Minibinder variants against a bacterial DUF2489 domain-containing protein

The binder covered a mostly helical surface of a bacterial DUF2489 domain-containing protein, where exposed hydrophobic side chains lay among serines and acidic residues. The binder itself was an 82-residue minibinder that met this surface with its beta strands and adjoining loops. All structures and outcomes here were computed, and none has been tested experimentally.

Target sequence: MKMSHEEYIEKNRKRAVEIASGMIDGSVHYLEGVIELSSLRFKGCLPEDDSDFIAFSVVASEVDHLPIGASRQYWSKEALEKHELEIQQSIKWAKEVSLSECKSLVARFGA

Starting binder sequence: MRKIAVKFVVRPKDGRVVVRAYVFVDDRMYVVRTYLDTDDPEELLRAAIELLREVLSDEEVSRWNLRPESFKVGKLTIAEPV

This is the structural model for those sequences.
Amino acid sequence: MKMSHEEYIEKNRKRAVEIASGMIDGSVHYLEGVIELSSLRFKGCLPEDDSDFIAFSVVASEVDHLPIGASRQYWSKEALEKHELEIQQSIKWAKEVSLSECKSLVARFGA
Amino acid sequence: MRKIAVKFVVRPKDGRVVVRAYVFVDDRMYVVRTYLDTDDPEELLRAAIELLREVLSDEEVSRWNLRPESFKVGKLTIAEPV
């Protein structure tokens, strides 16, 4: 059940590359991907000074008030509809400011 | 010497403009903000510099060559040290 520290780090790094790749090709919801990438920063999978994760942390912080991912199940249909425009605008903004970091992460570690 | 990275977000909020500075010092993230009644790039620049001074020393702030044309409402402003 438990894996070694090195195996845990490598697993999280591979997960980060999978998420970033999916954000690029559209198979992963962009804002869900940003939130997960931001949380992976704290799991030691990349150097702490990695500039790509800085961008994801900023975007995650800017969208943390929106119903994204599993939290959507706790919102009324009306509340979700009220936020849908802001979510779409936030996806556009998030891509403008962080898509290059997704590509960088994949290029650096996707080999 | 400390590793420092800075990102600015400038967005409309409640009839005003909010400026947020995300300041990364080593592996910690600090978020500081202020509100303005204008979207004038010169005033946004002044606010951005004052936000940096809330977290950074005057010497550290001097490492940044911030320009008014980098500050537009609705955009992420990327600040790079000189």

Ile54, Val58, Trp93 and Val97 formed the target's hydrophobic patch, bordered by Ser57, Ser61 and Glu62, with Glu48 and Asp49 in a nearby loop. The starting binder laid Lys7, Val9, Tyr22, Phe24 and Leu76 over the patch. Its Arg11 and Arg20 formed salt bridges with target Glu62, and its Lys3 with target Asp49. Each mutant was built on and compared with the current lead, the best design up to that point.

The Lys75Gln mutant was predicted to bind about as well as the starting design. Neither side chain, on the binder's fourth strand, kept up any contact with the target, which probably explains why the charge was dispensable. Lys75 stayed.

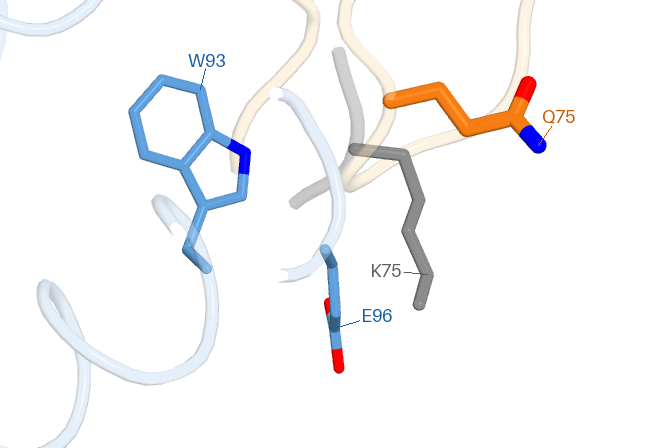
Lys75Gln is shown near target Trp93 and Glu96, with the old side chain gray, the new one orange and target residues blue. Dashes in these pictures mark polar contacts in a single prediction; the description keeps to bonds found in a majority of the models.

Introducing Tyr22Trp lowered predicted binding sharply. On the second strand, the tyrosine had rested against target Val58, Ser61 and Glu62 and hydrogen bonded to the latter two. The mutant could not be placed reliably, but the larger ring and missing hydroxyl were plausible causes.

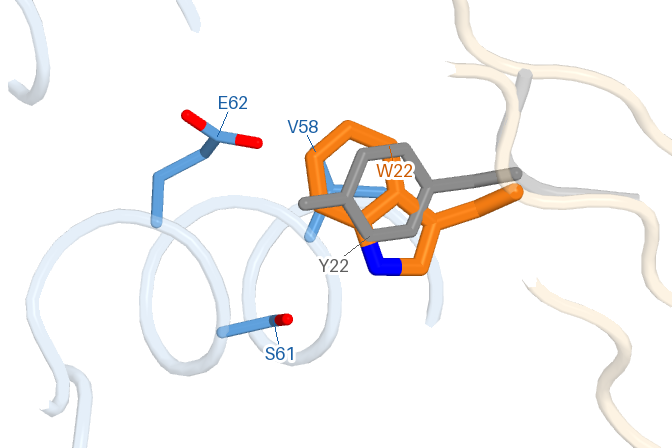
Tyr22Trp is laid onto the earlier design's pose beside target Val58, Ser61 and Glu62.

The computed effect of Asp27Gly on binding was favorable, and this mutant became the current lead. The binder's loop aspartate had pressed against target Glu48, bringing like charges together. Glycine removed that charge and made a backbone hydrogen bond to target Arg41, so both reduced repulsion and the new bond may have helped.

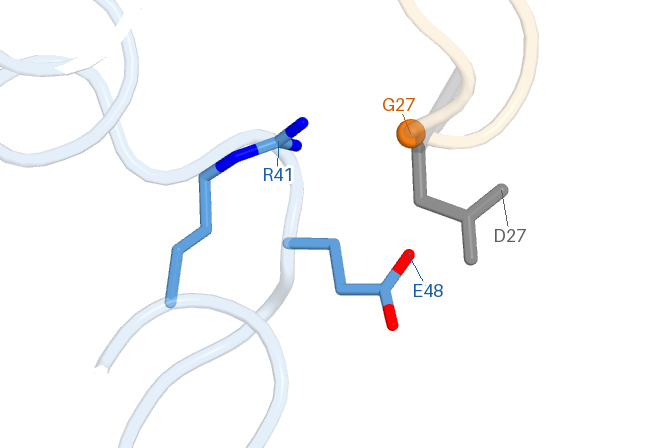
Asp27Gly is shown with target Arg41 and Glu48.

The Lys7Ala+Arg11Asn mutant was expected to bind more tightly than the current lead, and replaced it. On the first strand, Lys7 had lain across target Ile54 and Val58, which alanine only grazed, while Asn11 made a hydrogen bond in place of the salt bridge to target Glu62. Binder Ala5, Leu76 and Ile78 gained contact with target Ile54, Val58 and Ser51, respectively, although Val9 lost target Trp93. Taking a long, charged side chain off the hydrophobic patch may have let the sheet settle closer, but neither swap was tested alone.

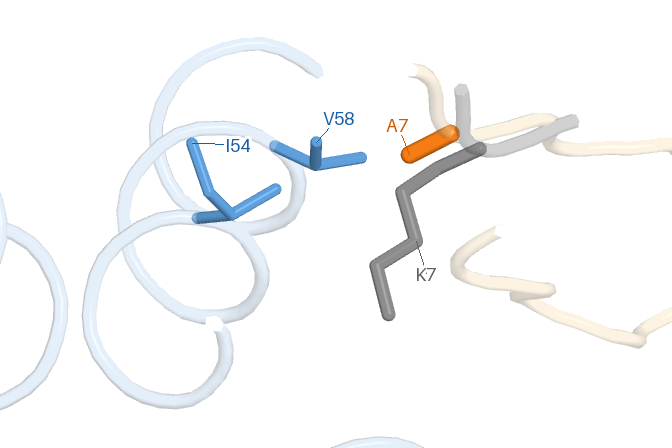
Lys7Ala is shown with target Ile54 and Val58.

Introducing Arg20Lys left modelled binding intact. Like arginine, lysine reached from the second strand to lie against target Glu62 and form a salt bridge, suggesting that either positive side chain would serve. The lead kept Arg20.

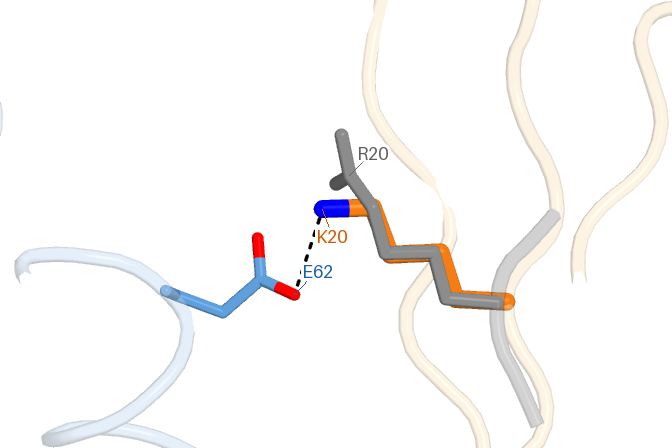
Arg20Lys is shown with target Glu62.

The predicted effect of Asp26Phe+Leu76Ala on binding was detrimental. Binder loop position 26 only brushed target Glu48 with either side chain. On the fourth strand, Ala76 kept leucine's contact with target Val97 but exchanged target Val58 for Trp93. Binder Ile78 also lost target Ser51, while Tyr22 gained a hydrogen bond to target Ser61. Thinner coverage of the hydrophobic patch seemed the likelier cause, though the loop swap could not be excluded.

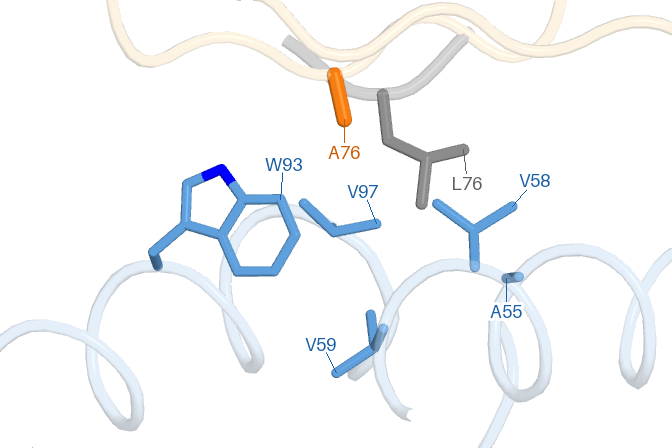
Leu76Ala is shown among target Ala55, Val58, Val59, Trp93 and Val97.

The Leu76Ile+Ile78Leu mutant was predicted to bind less tightly than the current lead. Ile76 still met target Val58 and Val97. Further along the strand, Ile78 had covered target Ser51, Ile54 and Ala55, whereas leucine scarcely reached Ile54, a residue that binder Ala5 also lost. Since both swaps preserved size and hydrophobicity, side-chain branching appeared to matter on this strand.

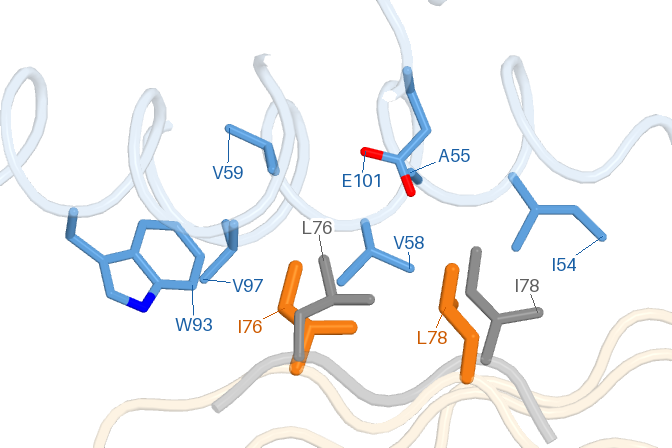
Leu76Ile+Ile78Leu is shown with target residues including Ile54, Ala55, Val58 and Val97.

Introducing Ala7Trp greatly lowered computed binding. Where alanine had made only light contact, tryptophan spread over target Ile54, Ala55, Val58 and Val97. However, binder Ala5 lost target Ile54, Ile78 lost target Ser51, and Gly74 lost its backbone hydrogen bond to target Trp93. The ring probably acted as a wedge, making its own contacts at the expense of its neighbors.

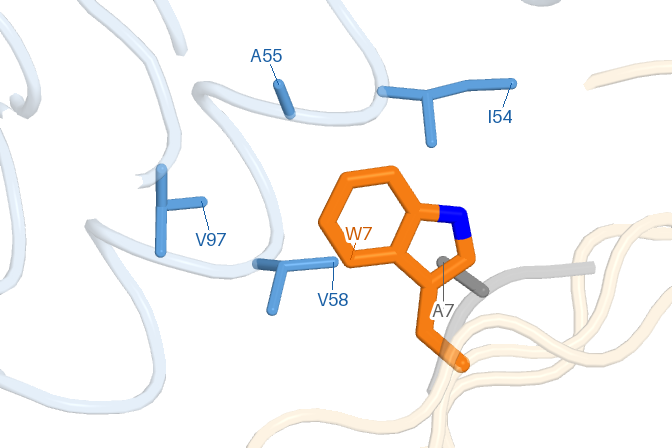
Ala7Trp is shown with target Ile54, Ala55, Val58 and Val97.

The modelled effect of Phe24Asp+Met29Asn on binding was severely detrimental. Phe24, on the second strand, had contacted target Arg41, Ile54, Ser57 and Val58, while Met29, on the third, had skimmed target Ser57 and Ser61. No dependable arrangement emerged for the mutant. Burying an aspartate against a hydrophobic patch with acidic surroundings would likely be costly, although the asparagine may have contributed.

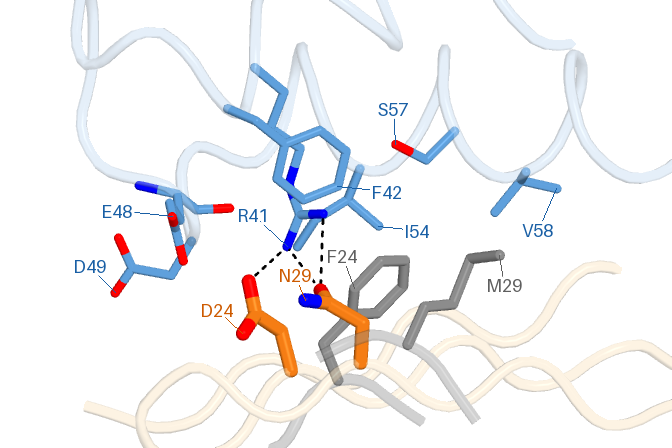
Phe24Asp+Met29Asn is shown with target residues including Arg41, Ile54, Ser57 and Val58.

The Phe24Ile mutant was expected to bind about as well as the current lead, which stayed unchanged. Of the ring's partners, isoleucine kept only target Ile54, while binder Met29 settled against target Ser57. A smaller hydrophobic side chain apparently sufficed at position 24.

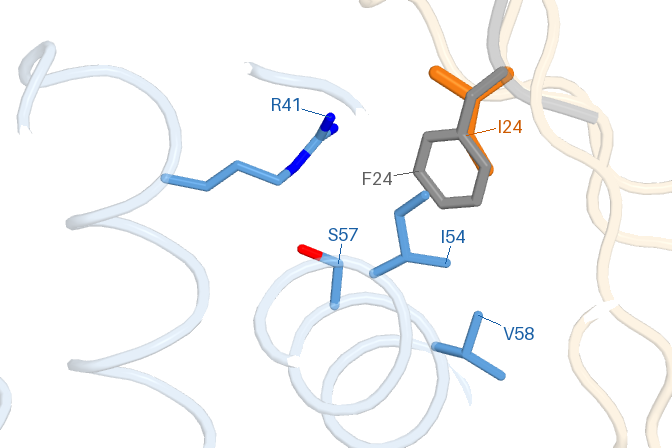
Phe24Ile is shown with target Arg41, Ile54, Ser57 and Val58.

Introducing Asn11Arg+Phe24Val raised predicted binding, and both swaps were carried forward. The restored Arg11 regained its salt bridge to target Glu62 and leaned on target Trp93, which binder Val9 also met again. Val24, like isoleucine, held only target Ile54, with Met29 again against target Ser57. Binder Ala5 and Ile78 lost target Ile54 and Ser51, respectively. The neutral result for Phe24Ile hinted that arginine supplied the gain, but valine's share was not isolated.

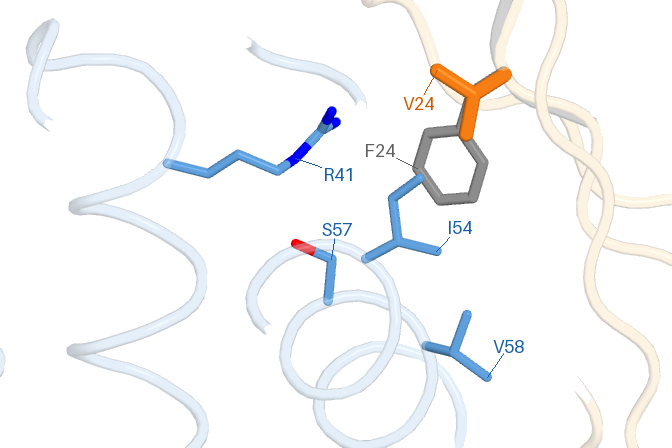
Phe24Val is shown with target Arg41, Ile54, Ser57 and Val58.

The computed effect of Val9Arg+Ile78Val on binding was strongly unfavorable. Val9 had sat on the first strand against target Glu62 and Trp93, and Ile78 against target Ala55. The mutant's position on the target was uncertain. Despite its complementary charge, arginine may have been too long for the valine's space, and shortening Ile78 may have added to the loss.

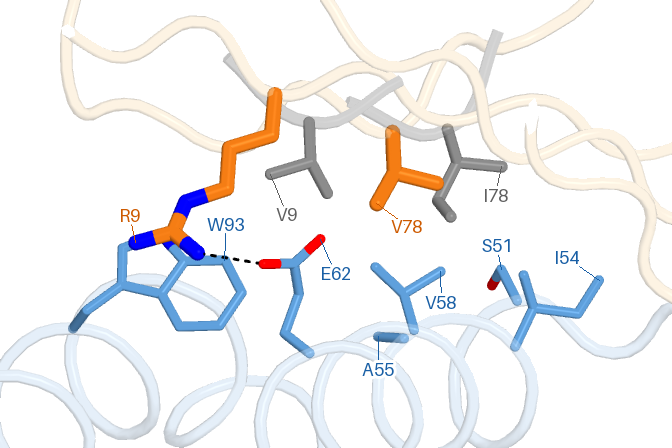
Val9Arg+Ile78Val is shown with target residues including Ala55, Glu62 and Trp93.

The Tyr22Phe+Gly74Pro mutant was predicted to bind far less tightly than the current lead. Phe22 stayed against target Val58 and Ser61 but, lacking the hydroxyl, lost its contact and hydrogen bond with target Glu62. On the fourth strand, Pro74 gave up glycine's backbone hydrogen bond to target Trp93 and only grazed that residue and target Glu96. Proline restricts the backbone and has no amide hydrogen to donate. Either lost bond could have accounted for the decline.

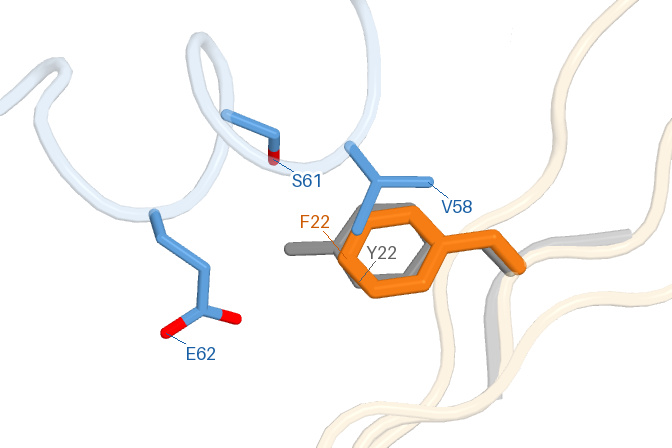
Tyr22Phe is shown with target Val58, Ser61 and Glu62.

Introducing Asp26Asn left expected binding essentially unchanged, and Asp26 was retained. Both side chains made only glancing contact with target Glu48, so there was probably little repulsion to relieve here, in contrast to binder position 27.

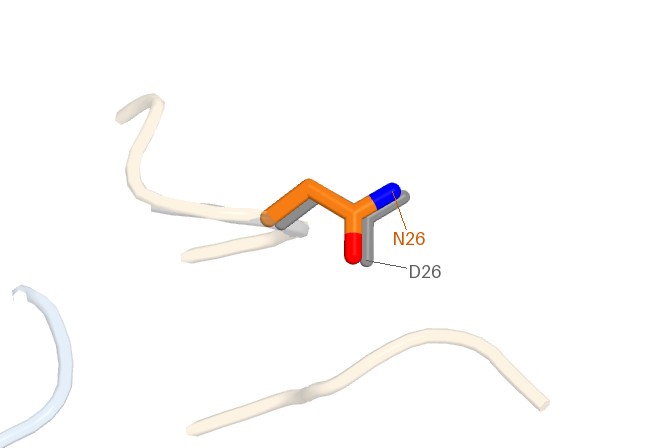
Asp26Asn is shown with no target residue near enough to draw.

The predicted effect of Val9Glu+Arg11Asn on binding was highly detrimental. Both original residues had contacted target Glu62 and Trp93, and without them no reliable complex was obtained. Asn11 had been tolerated in an earlier lead, which cast suspicion on Glu9. It would have put a negative charge beside target Glu62 just as a positive one was removed.

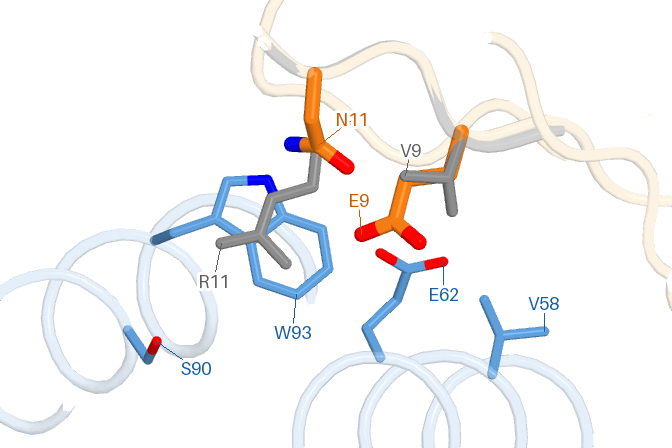
Val9Glu+Arg11Asn is laid onto the earlier design's pose beside target Val58, Glu62, Ser90 and Trp93.

Introducing Val9Tyr+Arg11Ile lowered modelled binding steeply. The mutant had no well-defined placement, so its contacts offered no explanation. Tyrosine may have crowded the space that valine filled beside target Trp93, and isoleucine could not have replaced the salt bridge to target Glu62.

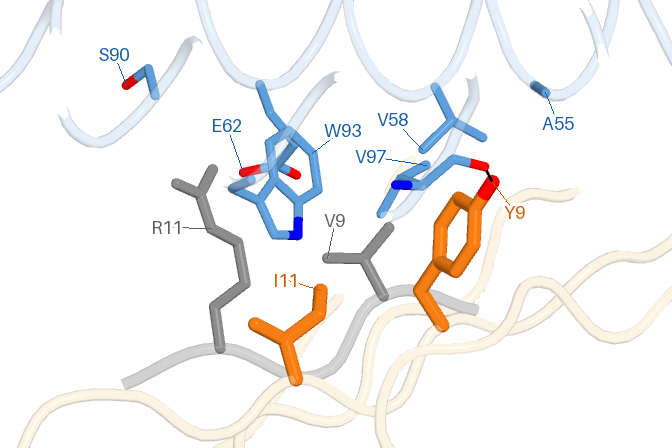
Val9Tyr+Arg11Ile is shown with target residues including Val58, Glu62 and Trp93.

The Arg11Ile+Tyr22Arg mutant was expected to bind much more weakly than the current lead. It removed both Arg11's salt bridge and Tyr22's hydrogen bond to target Glu62, and it could not be positioned with confidence. The new arginine apparently did not compensate, perhaps because a flexible, charged chain was a poor substitute for a ring over target Val58.

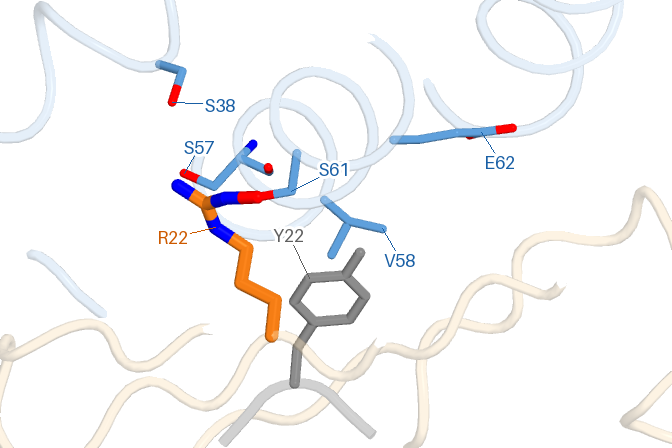
Tyr22Arg is shown with target Ser38, Ser57, Val58, Ser61 and Glu62.

The computed effect of Val9Ile+Met29Ile on binding was strongly detrimental. Ile9 kept valine's contacts with target Glu62 and Trp93, while Ile29 met target Arg41 instead of methionine's partners, target Ser57 and Val58. Lost coverage there or crowding at binder position 9 may have mattered, but the contacts did not fully explain so large a drop.

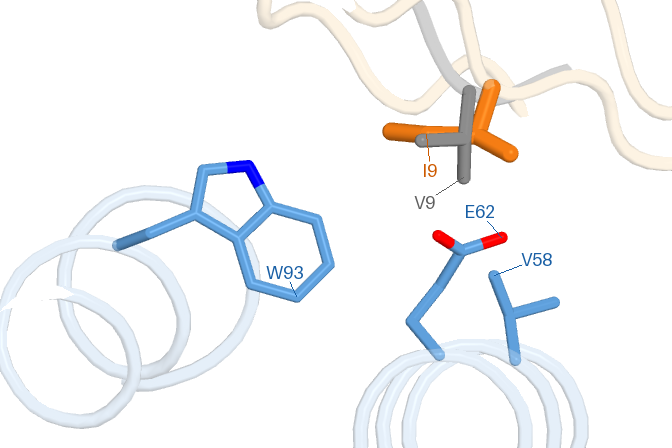
Val9Ile is shown with target Val58, Glu62 and Trp93.

The best design overall was the lead produced by Asn11Arg+Phe24Val. With position 11 back to arginine, it differed from the start by Lys7Ala+Phe24Val+Asp27Gly. It was predicted to bind far better than the start, and its interface was modelled with confidence.

Final binder sequence: MRKIAVAFVVRPKDGRVVVRAYVVVDGRMYVVRTYLDTDDPEELLRAAIELLREVLSDEEVSRWNLRPESFKVGKLTIAEPV

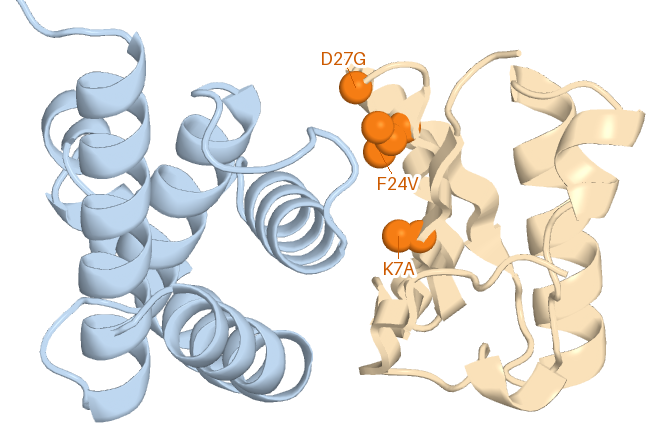
The final complex is shown with the target pale blue, the binder pale orange and the side chains that differ from the start as orange spheres.

The predictions favored a binder that surrounded target Glu62 with complementary partners: arginine at position 11, arginine or lysine at 20, and tyrosine at 22, whose ring also covered target Val58. Beside them, compact Val9 fitted against target Glu62 and Trp93. Every mutant that replaced Val9 or Tyr22 fared far worse, although only Tyr22Trp was tested alone.

Over the hydrophobic patch, the predictions favored modest side chains on the binder: alanine at 7, a nonpolar residue at 24, where valine sufficed, and Met29, Leu76 and Ile78 to cover target Ala55, Ser57, Val58 and Val97. Glycines at binder positions 27 and 74 supplied backbone hydrogen bonds to target Arg41 and Trp93, respectively. Several of these preferences rested on paired swaps. The features to avoid appeared to be bulk at binder positions 7 and 9, proline at 74, and acidic side chains pressed against the hydrophobic patch or against target Glu48 or Glu62.